# Shaping an antibody against a DUF2283 protein

A single histidine sits among the strands of this site, in the company of tyrosines and acidic side chains. It belongs to our target, a DUF2283 domain-containing protein from a marine sediment metagenome, and our binder is an antibody Fv. Every structure and outcome here is a computed prediction, not an experimental result.

Target: MIKHVEYDRKANAIYIYFSDKAVAHTKKLDDMRYIDYDSEDAIVGVELLRVNDAVITDNLPNRAEIERALANKGIRAYA

Starting design: VH: QVQLVQSGAELKKPGSSVKVSCKASGYTFTDYAMNWVKQAPGQGLEWIGRIYPDDGSAHYNQDFKDKATLTVDKSTNTAYMELSSLRSEDTAVYYCARGTVGALADWGQGTLVTVSS VL: DIQMTQSPSTLSASVGDRVTITCKASENIYRRLSWYQQKPGKAPKLLIYGATILQTGVPSRFSGSGSGTDFTLTISSLQPDDFATYYCGQKRPQSITFGQGTKVEVK

Predicted structure:
Amino acid sequence: MIKHVEYDRKANAIYIYFSDKAVAHTKKLDDMRYIDYDSEDAIVGVELLRVNDAVITDNLPNRAEIERALANKGIRAYA
Amino acid sequence: QVQLVQSGAELKKPGSSVKVSCKASGYTFTDYAMNWVKQAPGQGLEWIGRIYPDDGSAHYNQDFKDKATLTVDKSTNTAYMELSSLRSEDTAVYYCARGTVGALADWGQGTLVTVSS
Amino acid sequence: DIQMTQSPSTLSASVGDRVTITCKASENIYRRLSWYQQKPGKAPKLLIYGATILQTGVPSRFSGSGSGTDFTLTISSLQPDDFATYYCGQKRPQSITFGQGTKVEVK
């Protein structure tokens, strides 16, 4: 469940928080998509960049929830 | 224009507490975390914590979890930091700063807190 | 926590010089690096975020490069207004850490 959404329109970036736990490692899906995990491999958050070009949601954890959050901010998403 | 205006300088005795305010304008207050940063005289920058005004949740640097308490008042777009049990090493300039995804983008002018016996 | 190490601690330079300041993170922070300028008695000012992106209003003589653990701030031709202390910083959900600072002063 999403806890916070930080959308930086000027930097063209969004961070979606799932927990308050410390980040232990980060998975880079590509130059525009990063997933932060805690020490138990649970999701902490997702960082999405260049969101004006739309977001590729393939391989994102909690994809349906993330897609709804993006839609609420007017951000387009592709599978 | 984003502006963060902090309360004025404070002179405090050891053992007392202080509450610093940071009034935000020029952006939607609930869309961004407010961060607090300490700078002791002649020293670098040290992050204290952040608060999310949308639900009032806060995250603290472990070194400050027993020192600082962060709150917000959404009705006045104001963030607060309270420092408890003041000691001489708490003497510093304290900044509020609006957090964006990549950085601390906008900073208050700073509040000097001096703790002396 | 992620340690940020700047070098040099102090740099003496003349107007017109090319100035290079480095910042090293203790672990991979990808491009999650920002640079700040601070003059005495004033708040820090964001110069660069995302390692390479200039903040609005920052002169083009400032540039950032690097990713992963090694980052560089460059001032292509130092101006009188650029004598200041510079900090790198990393920003994560749970923590923000800064380098110790680099003071750029008149030679």

HC and LC mark the antibody's heavy and light chains, each numbered sequentially, and residues without either label belong to the target. Each trial is compared with the working design, the best so far.

## HC arginine 50 to glutamate

What happens if we reverse this charge in CDR-H2? The design ranks higher and becomes the working design. HC Arg50 only grazes Tyr17, and the glutamate finds no lasting partner, so local contacts do not explain the gain. Elsewhere, LC Arg32 gains a hydrogen bond to Thr26, LC Arg92 meets Val23, and LC Pro93 meets Val44.

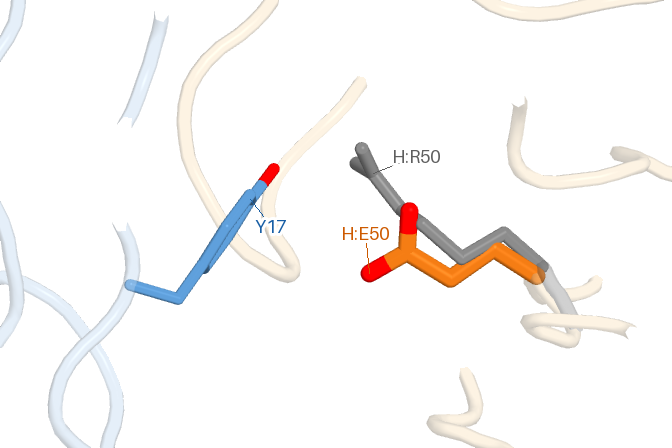
HC arginine 50 to glutamate is shown near Tyr17, with the old side chain gray, the new one orange and target residues blue. Each close-up shows one of several predicted models, with close polar atoms joined by dashes; only those that persist from model to model count as bonds in the text.

## LC tyrosine 49 to threonine

Does it matter if this framework ring becomes a small threonine? The ranking is about level, and the tyrosine stays. It rests against Ala11, which threonine hardly reaches, and LC Gln94 also loses a bond to the Lys21 backbone. Neither contact seems to count for much.

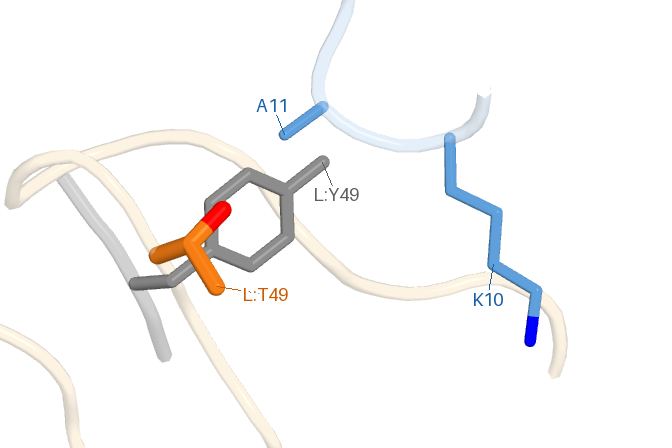
LC tyrosine 49 to threonine appears beside Lys10 and Ala11.

## LC arginine 31 to glutamate and LC glutamine 55 to glutamate

How do glutamates fare in CDR-L1 and CDR-L2? Together they rank higher, and both carry forward. Neither original residue holds a steady contact. Now LC Glu31 forms a salt bridge with Lys28 and a hydrogen bond with Tyr34, while LC Glu55 pairs with Lys10. Matching the target's lysines probably helps, though we cannot divide the credit.

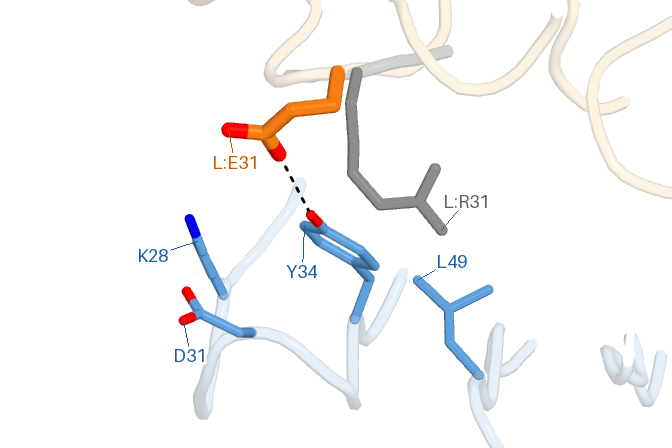
LC arginine 31 to glutamate is drawn with Lys28, Asp31, Tyr34 and Leu49.

## HC tyrosine 32 to tryptophan and LC tyrosine 49 to aspartate

What of a larger ring in CDR-H1, with an acid in the framework? This pair ranks lower and is dropped. Tryptophan spreads over Glu6, Tyr7 and Asp8 but gives up the tyrosine's hydrogen bond to the Tyr7 backbone, and aspartate scarcely reaches Ala11. The links from HC Thr100 to Asp8 and LC Glu55 to Lys10 also break, so lost polar contacts may outweigh the added surface.

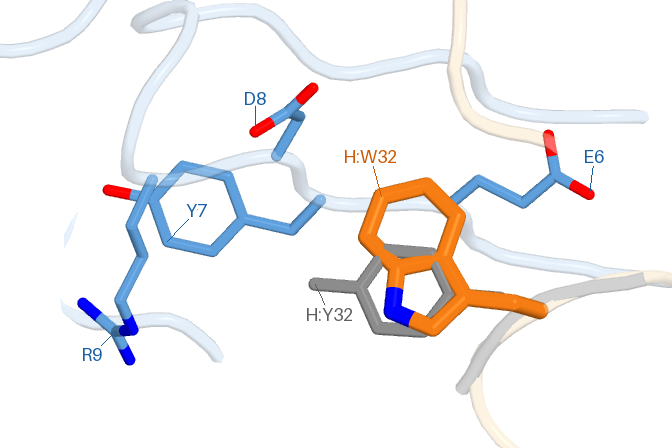
HC tyrosine 32 to tryptophan is shown against Glu6, Tyr7, Asp8 and Arg9.

## HC valine 101 to isoleucine and LC tyrosine 30 to threonine

Suppose this CDR-H3 side chain grows while the CDR-L1 one shrinks? The variant ranks far lower, and we keep neither mutation. Isoleucine retains Ala13 and Ile14 but trades Glu47 for Asp8 and Tyr15. LC Tyr30 lies against Thr26, Lys28 and Tyr34 and bonds to the Thr26 backbone, whereas threonine keeps only Tyr34. Losing the ring is a plausible cause, although either mutation could contribute.

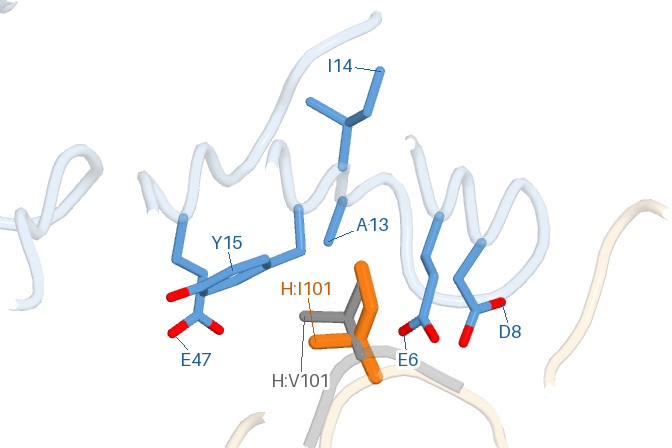
HC valine 101 to isoleucine sits among Glu6, Asp8, Ala13, Ile14, Tyr15 and Glu47.

## LC tyrosine 30 to aspartate and LC proline 93 to lysine

How do charges do at these CDR-L1 and CDR-L3 positions? They rank far lower and are discarded. No reliable complex is predicted, so we can only inspect what is removed: the tyrosine's broad contact, and a proline nestled against Tyr15, Tyr17, Val23 and Val44. That largely nonpolar patch would be expected to suit a charge poorly.

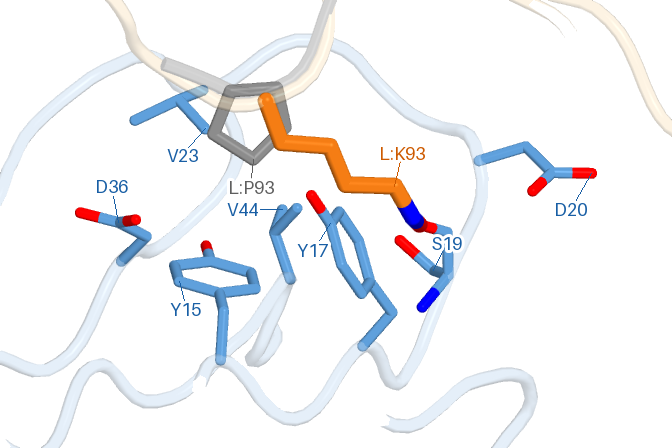
LC proline 93 to lysine is drawn with Tyr15, Tyr17, Asp20, Val23 and Val44.

## HC valine 101 to lysine

What does a lysine alone do in CDR-H3? It ranks far lower, with no trustworthy placement on the target, so valine remains. Valine fits against Ala13, Ile14 and Glu47. Despite the nearby acid, this spot apparently prefers a compact, nonpolar side chain to a long, charged one.

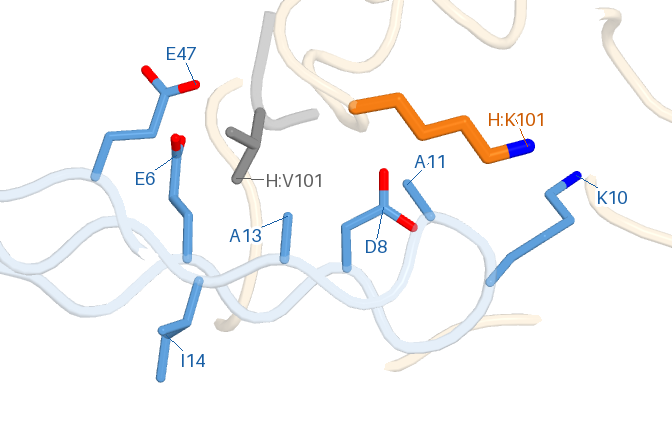
HC valine 101 to lysine is laid onto the earlier design's pose, near Asp8, Ala13, Ile14 and Glu47.

## HC tyrosine 52 to tryptophan

What follows from enlarging this CDR-H2 ring? Tryptophan ranks higher and joins the working design. It loses the hydrogen bond to Tyr17 but covers Glu6 as well as His4 and Tyr17. Glu6 also exchanges a bond to the HC Ala33 backbone for contact with HC Val101 and a salt bridge with LC Lys91. The broader ring probably fits this strand surface better.

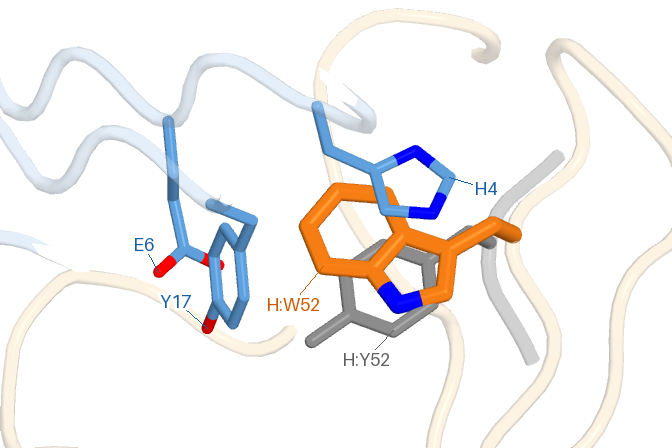
HC tyrosine 52 to tryptophan faces His4, Glu6 and Tyr17.

## HC tryptophan 52 to phenylalanine, HC aspartate 54 to asparagine, LC glutamate 55 to isoleucine and LC glutamine 94 to valine

What if a smaller ring comes with an amide and two nonpolar side chains? The combination ranks far lower and is set aside. Phenylalanine touches the same residues as tryptophan, and asparagine keeps the His4 bond while adding one to the Lys3 backbone. Isoleucine, however, loses the Lys10 salt bridge, and valine trades a bond to the Asp20 backbone for contact with Ala22. Those polar losses may matter, but no mutation is isolated.

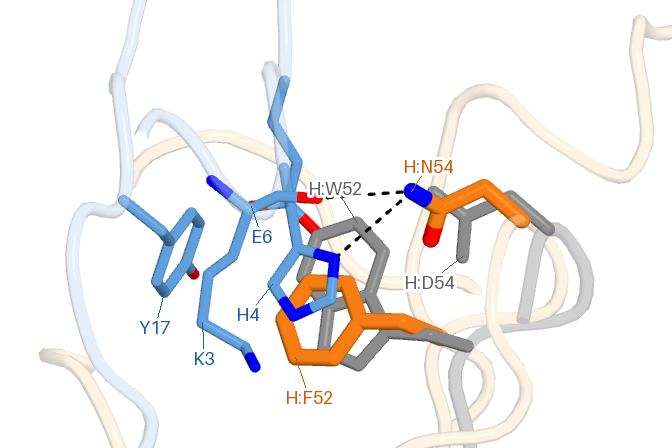
HC tryptophan 52 to phenylalanine and HC aspartate 54 to asparagine appear with Lys3, His4, Glu6 and Tyr17.

## LC glutamine 94 to asparagine

Does shortening this CDR-L3 amide make a difference? The ranking hardly moves, and glutamine stays. Both residues hydrogen-bond to the Asp20 backbone, so either length seems to serve.

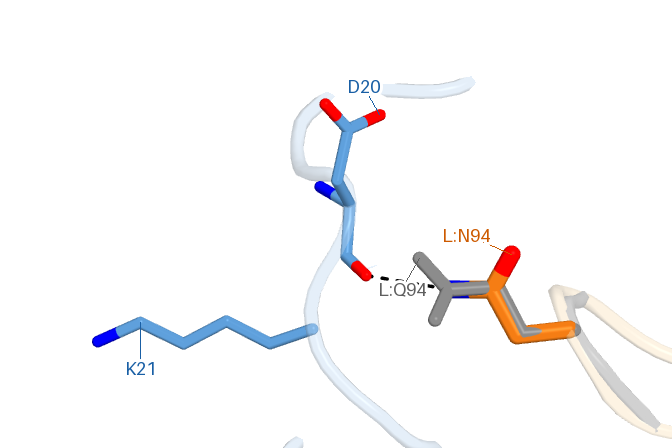
LC glutamine 94 to asparagine is shown beside Asp20 and Lys21.

## HC glutamate 50 to arginine and LC arginine 92 to glycine

What if arginine returns to CDR-H2 and leaves CDR-L3? The result ranks about the same and is not adopted. HC Arg50 merely brushes Tyr17 and Asp20, while glycine gives up the packing and backbone bond at Val23. LC Gln94 shifts from the Asp20 backbone to those of Ser19 and Lys21, perhaps offsetting the loss.

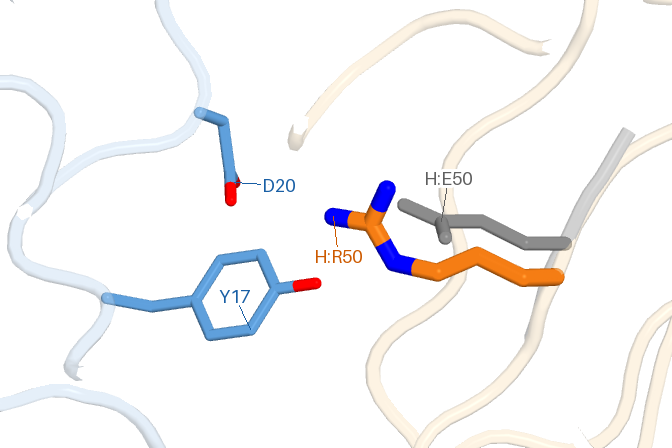
HC glutamate 50 to arginine is drawn near Tyr17 and Asp20.

## HC aspartate 54 to alanine, HC aspartate 55 to glutamate, HC histidine 59 to arginine and LC glutamate 31 to proline

How does a reworked CDR-H2 fare alongside a proline in CDR-L1? It ranks far lower, leaving the working design unchanged. Alanine loses the His4 bond, HC Glu55 makes one, and arginine rests on Asp20 as histidine does. Proline touches Tyr34 but forfeits that hydrogen bond and the Lys28 salt bridge. Neighboring LC Tyr30 also lets go of Thr26 and Lys28, suggesting a disturbed loop.

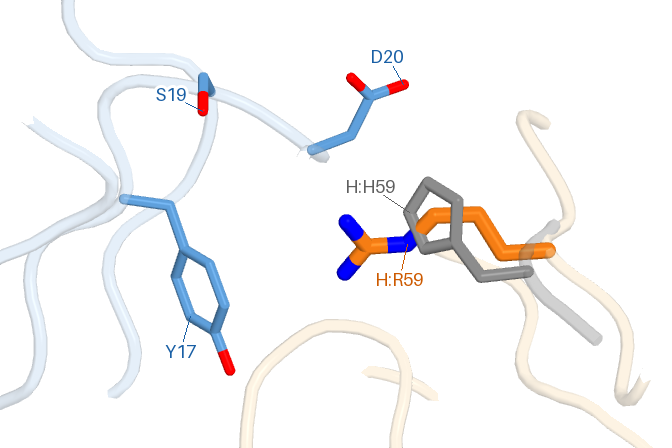
HC histidine 59 to arginine appears with Tyr17, Ser19 and Asp20.

## HC glutamate 50 to arginine, LC glutamate 55 to aspartate, LC arginine 92 to glycine and LC glutamine 94 to asparagine

What happens when the arginine exchange is combined with a shorter acid and a shorter amide? This set ranks higher, and all four mutations carry forward. HC Arg50 now forms a salt bridge with Asp20, and LC Asp55 keeps Lys10. Glycine again releases Val23, while LC Asn94 lies against Asp20 and bonds to the Ser19 and Lys21 backbones. Three of these mutations were neutral in earlier trials, so the gain may depend on their combination around this target loop, or on the aspartate.

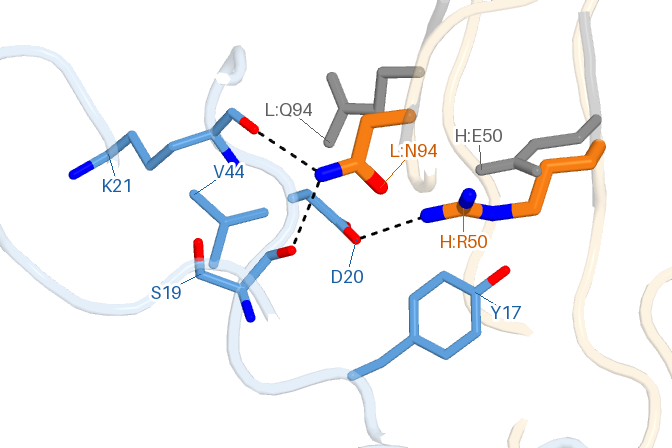
LC glutamine 94 to asparagine and HC glutamate 50 to arginine are shown with Tyr17, Ser19, Asp20, Lys21 and Val44.

## HC tryptophan 52 to tyrosine, HC threonine 100 to glycine, HC valine 101 to asparagine and LC glutamate 31 to serine

Where do smaller or more polar residues across three loops take us? They rank far lower, yield no dependable complex and are dropped. The original residues cover His4, Glu6 and Tyr17, bond to Asp8 and Tyr34, and fill the spot at Ala13 and Ile14. Making position HC 101 polar may hurt, as lysine did, but the causes cannot be separated.

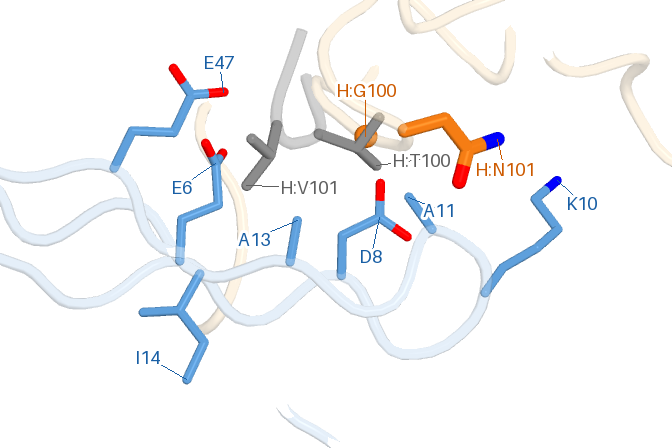
HC valine 101 to asparagine and HC threonine 100 to glycine are laid onto the earlier design's pose, near Glu6, Asp8, Ala13 and Ile14.

## HC threonine 100 to lysine and LC arginine 32 to lysine

What do lysines bring to CDR-H3 and CDR-L1? The pair ranks far lower and is not kept. HC Lys100 turns the Asp8 hydrogen bond into a salt bridge. But LC Arg32 bridges both Asp36 and Glu47, whereas lysine holds only Glu47 and leans on Tyr34. LC Asp55 also loses Lys10. Arginine's forked tip probably suits the paired acids better, though either lysine may share the blame.

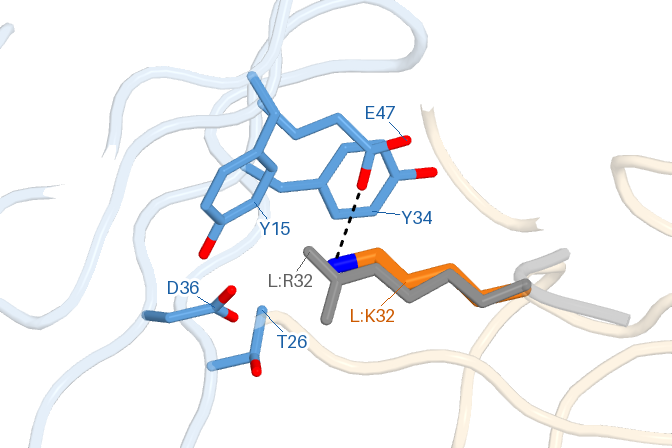
LC arginine 32 to lysine is drawn with Tyr15, Thr26, Tyr34, Asp36 and Glu47.

## HC tryptophan 52 to valine, LC arginine 32 to glutamine, LC tyrosine 49 to asparagine and LC aspartate 55 to glycine

What if two rings and two charges give way to smaller, neutral residues? The design ranks far lower, with no credible docking, and the working design stands. It gives up the ring over His4, Glu6 and Tyr17, the ring at Ala11, and the charges pairing with Asp36, Glu47 and Lys10. Together that is probably too much to lose.

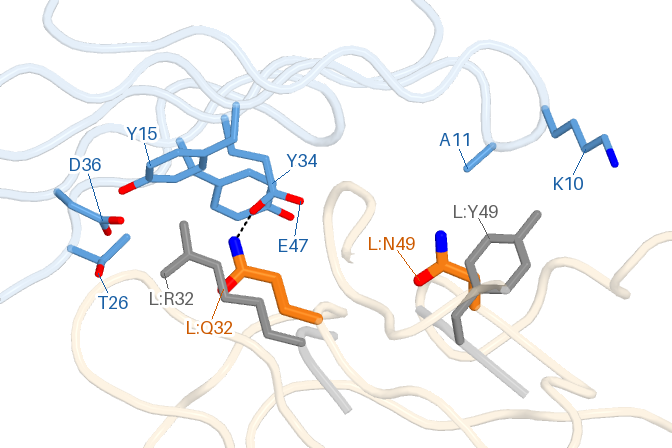
LC arginine 32 to glutamine and LC tyrosine 49 to asparagine appear with Lys10, Ala11, Asp36 and Glu47.

## What this target wants

The best design ranks far higher than the start and has a confidently predicted interface. It carries HC Trp52 with LC Glu31, Asp55, Gly92 and Asn94, while HC position 50 is back to arginine.

Final design: VH: QVQLVQSGAELKKPGSSVKVSCKASGYTFTDYAMNWVKQAPGQGLEWIGRIWPDDGSAHYNQDFKDKATLTVDKSTNTAYMELSSLRSEDTAVYYCARGTVGALADWGQGTLVTVSS VL: DIQMTQSPSTLSASVGDRVTITCKASENIYERLSWYQQKPGKAPKLLIYGATILDTGVPSRFSGSGSGTDFTLTISSLQPDDFATYYCGQKGPNSITFGQGTKVEVK

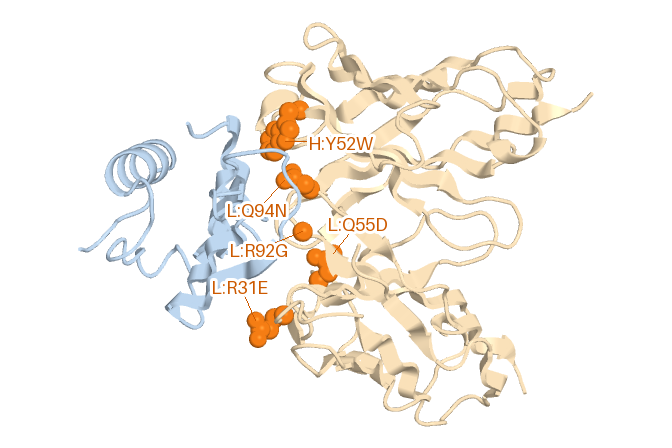
The whole final complex shows the target in pale blue, the binder in pale orange and side chains that differ from the start as orange spheres.

The predictions favor a broad ring at HC 52 over His4, Glu6 and Tyr17, and a compact valine at HC 101 against Ala13 and Ile14. Single mutations support both. Combined trials also point to LC Tyr30 along Thr26, Lys28 and Tyr34, and LC Pro93 in the patch around Tyr15 and Val23.

Around this packing, the modelled interface matches charges: LC Arg32 with Asp36 and Glu47, LC Lys91 with Glu6, HC Arg50 with Asp20, and an acid at LC 55 with Lys10. Hydrogen bonds run from HC Asp54 and Ser57 to His4, HC Thr100 to Asp8, HC Tyr32 to the Tyr7 backbone, LC Glu31 to Tyr34, and an amide at LC 94 to the backbone around Asp20.

The predictions tolerate a smaller residue at LC 49. They argue against lysine at HC 101, and against combinations that shrink LC Tyr30, put a charge at LC 93 or replace LC Arg32, even when a new contact appears elsewhere.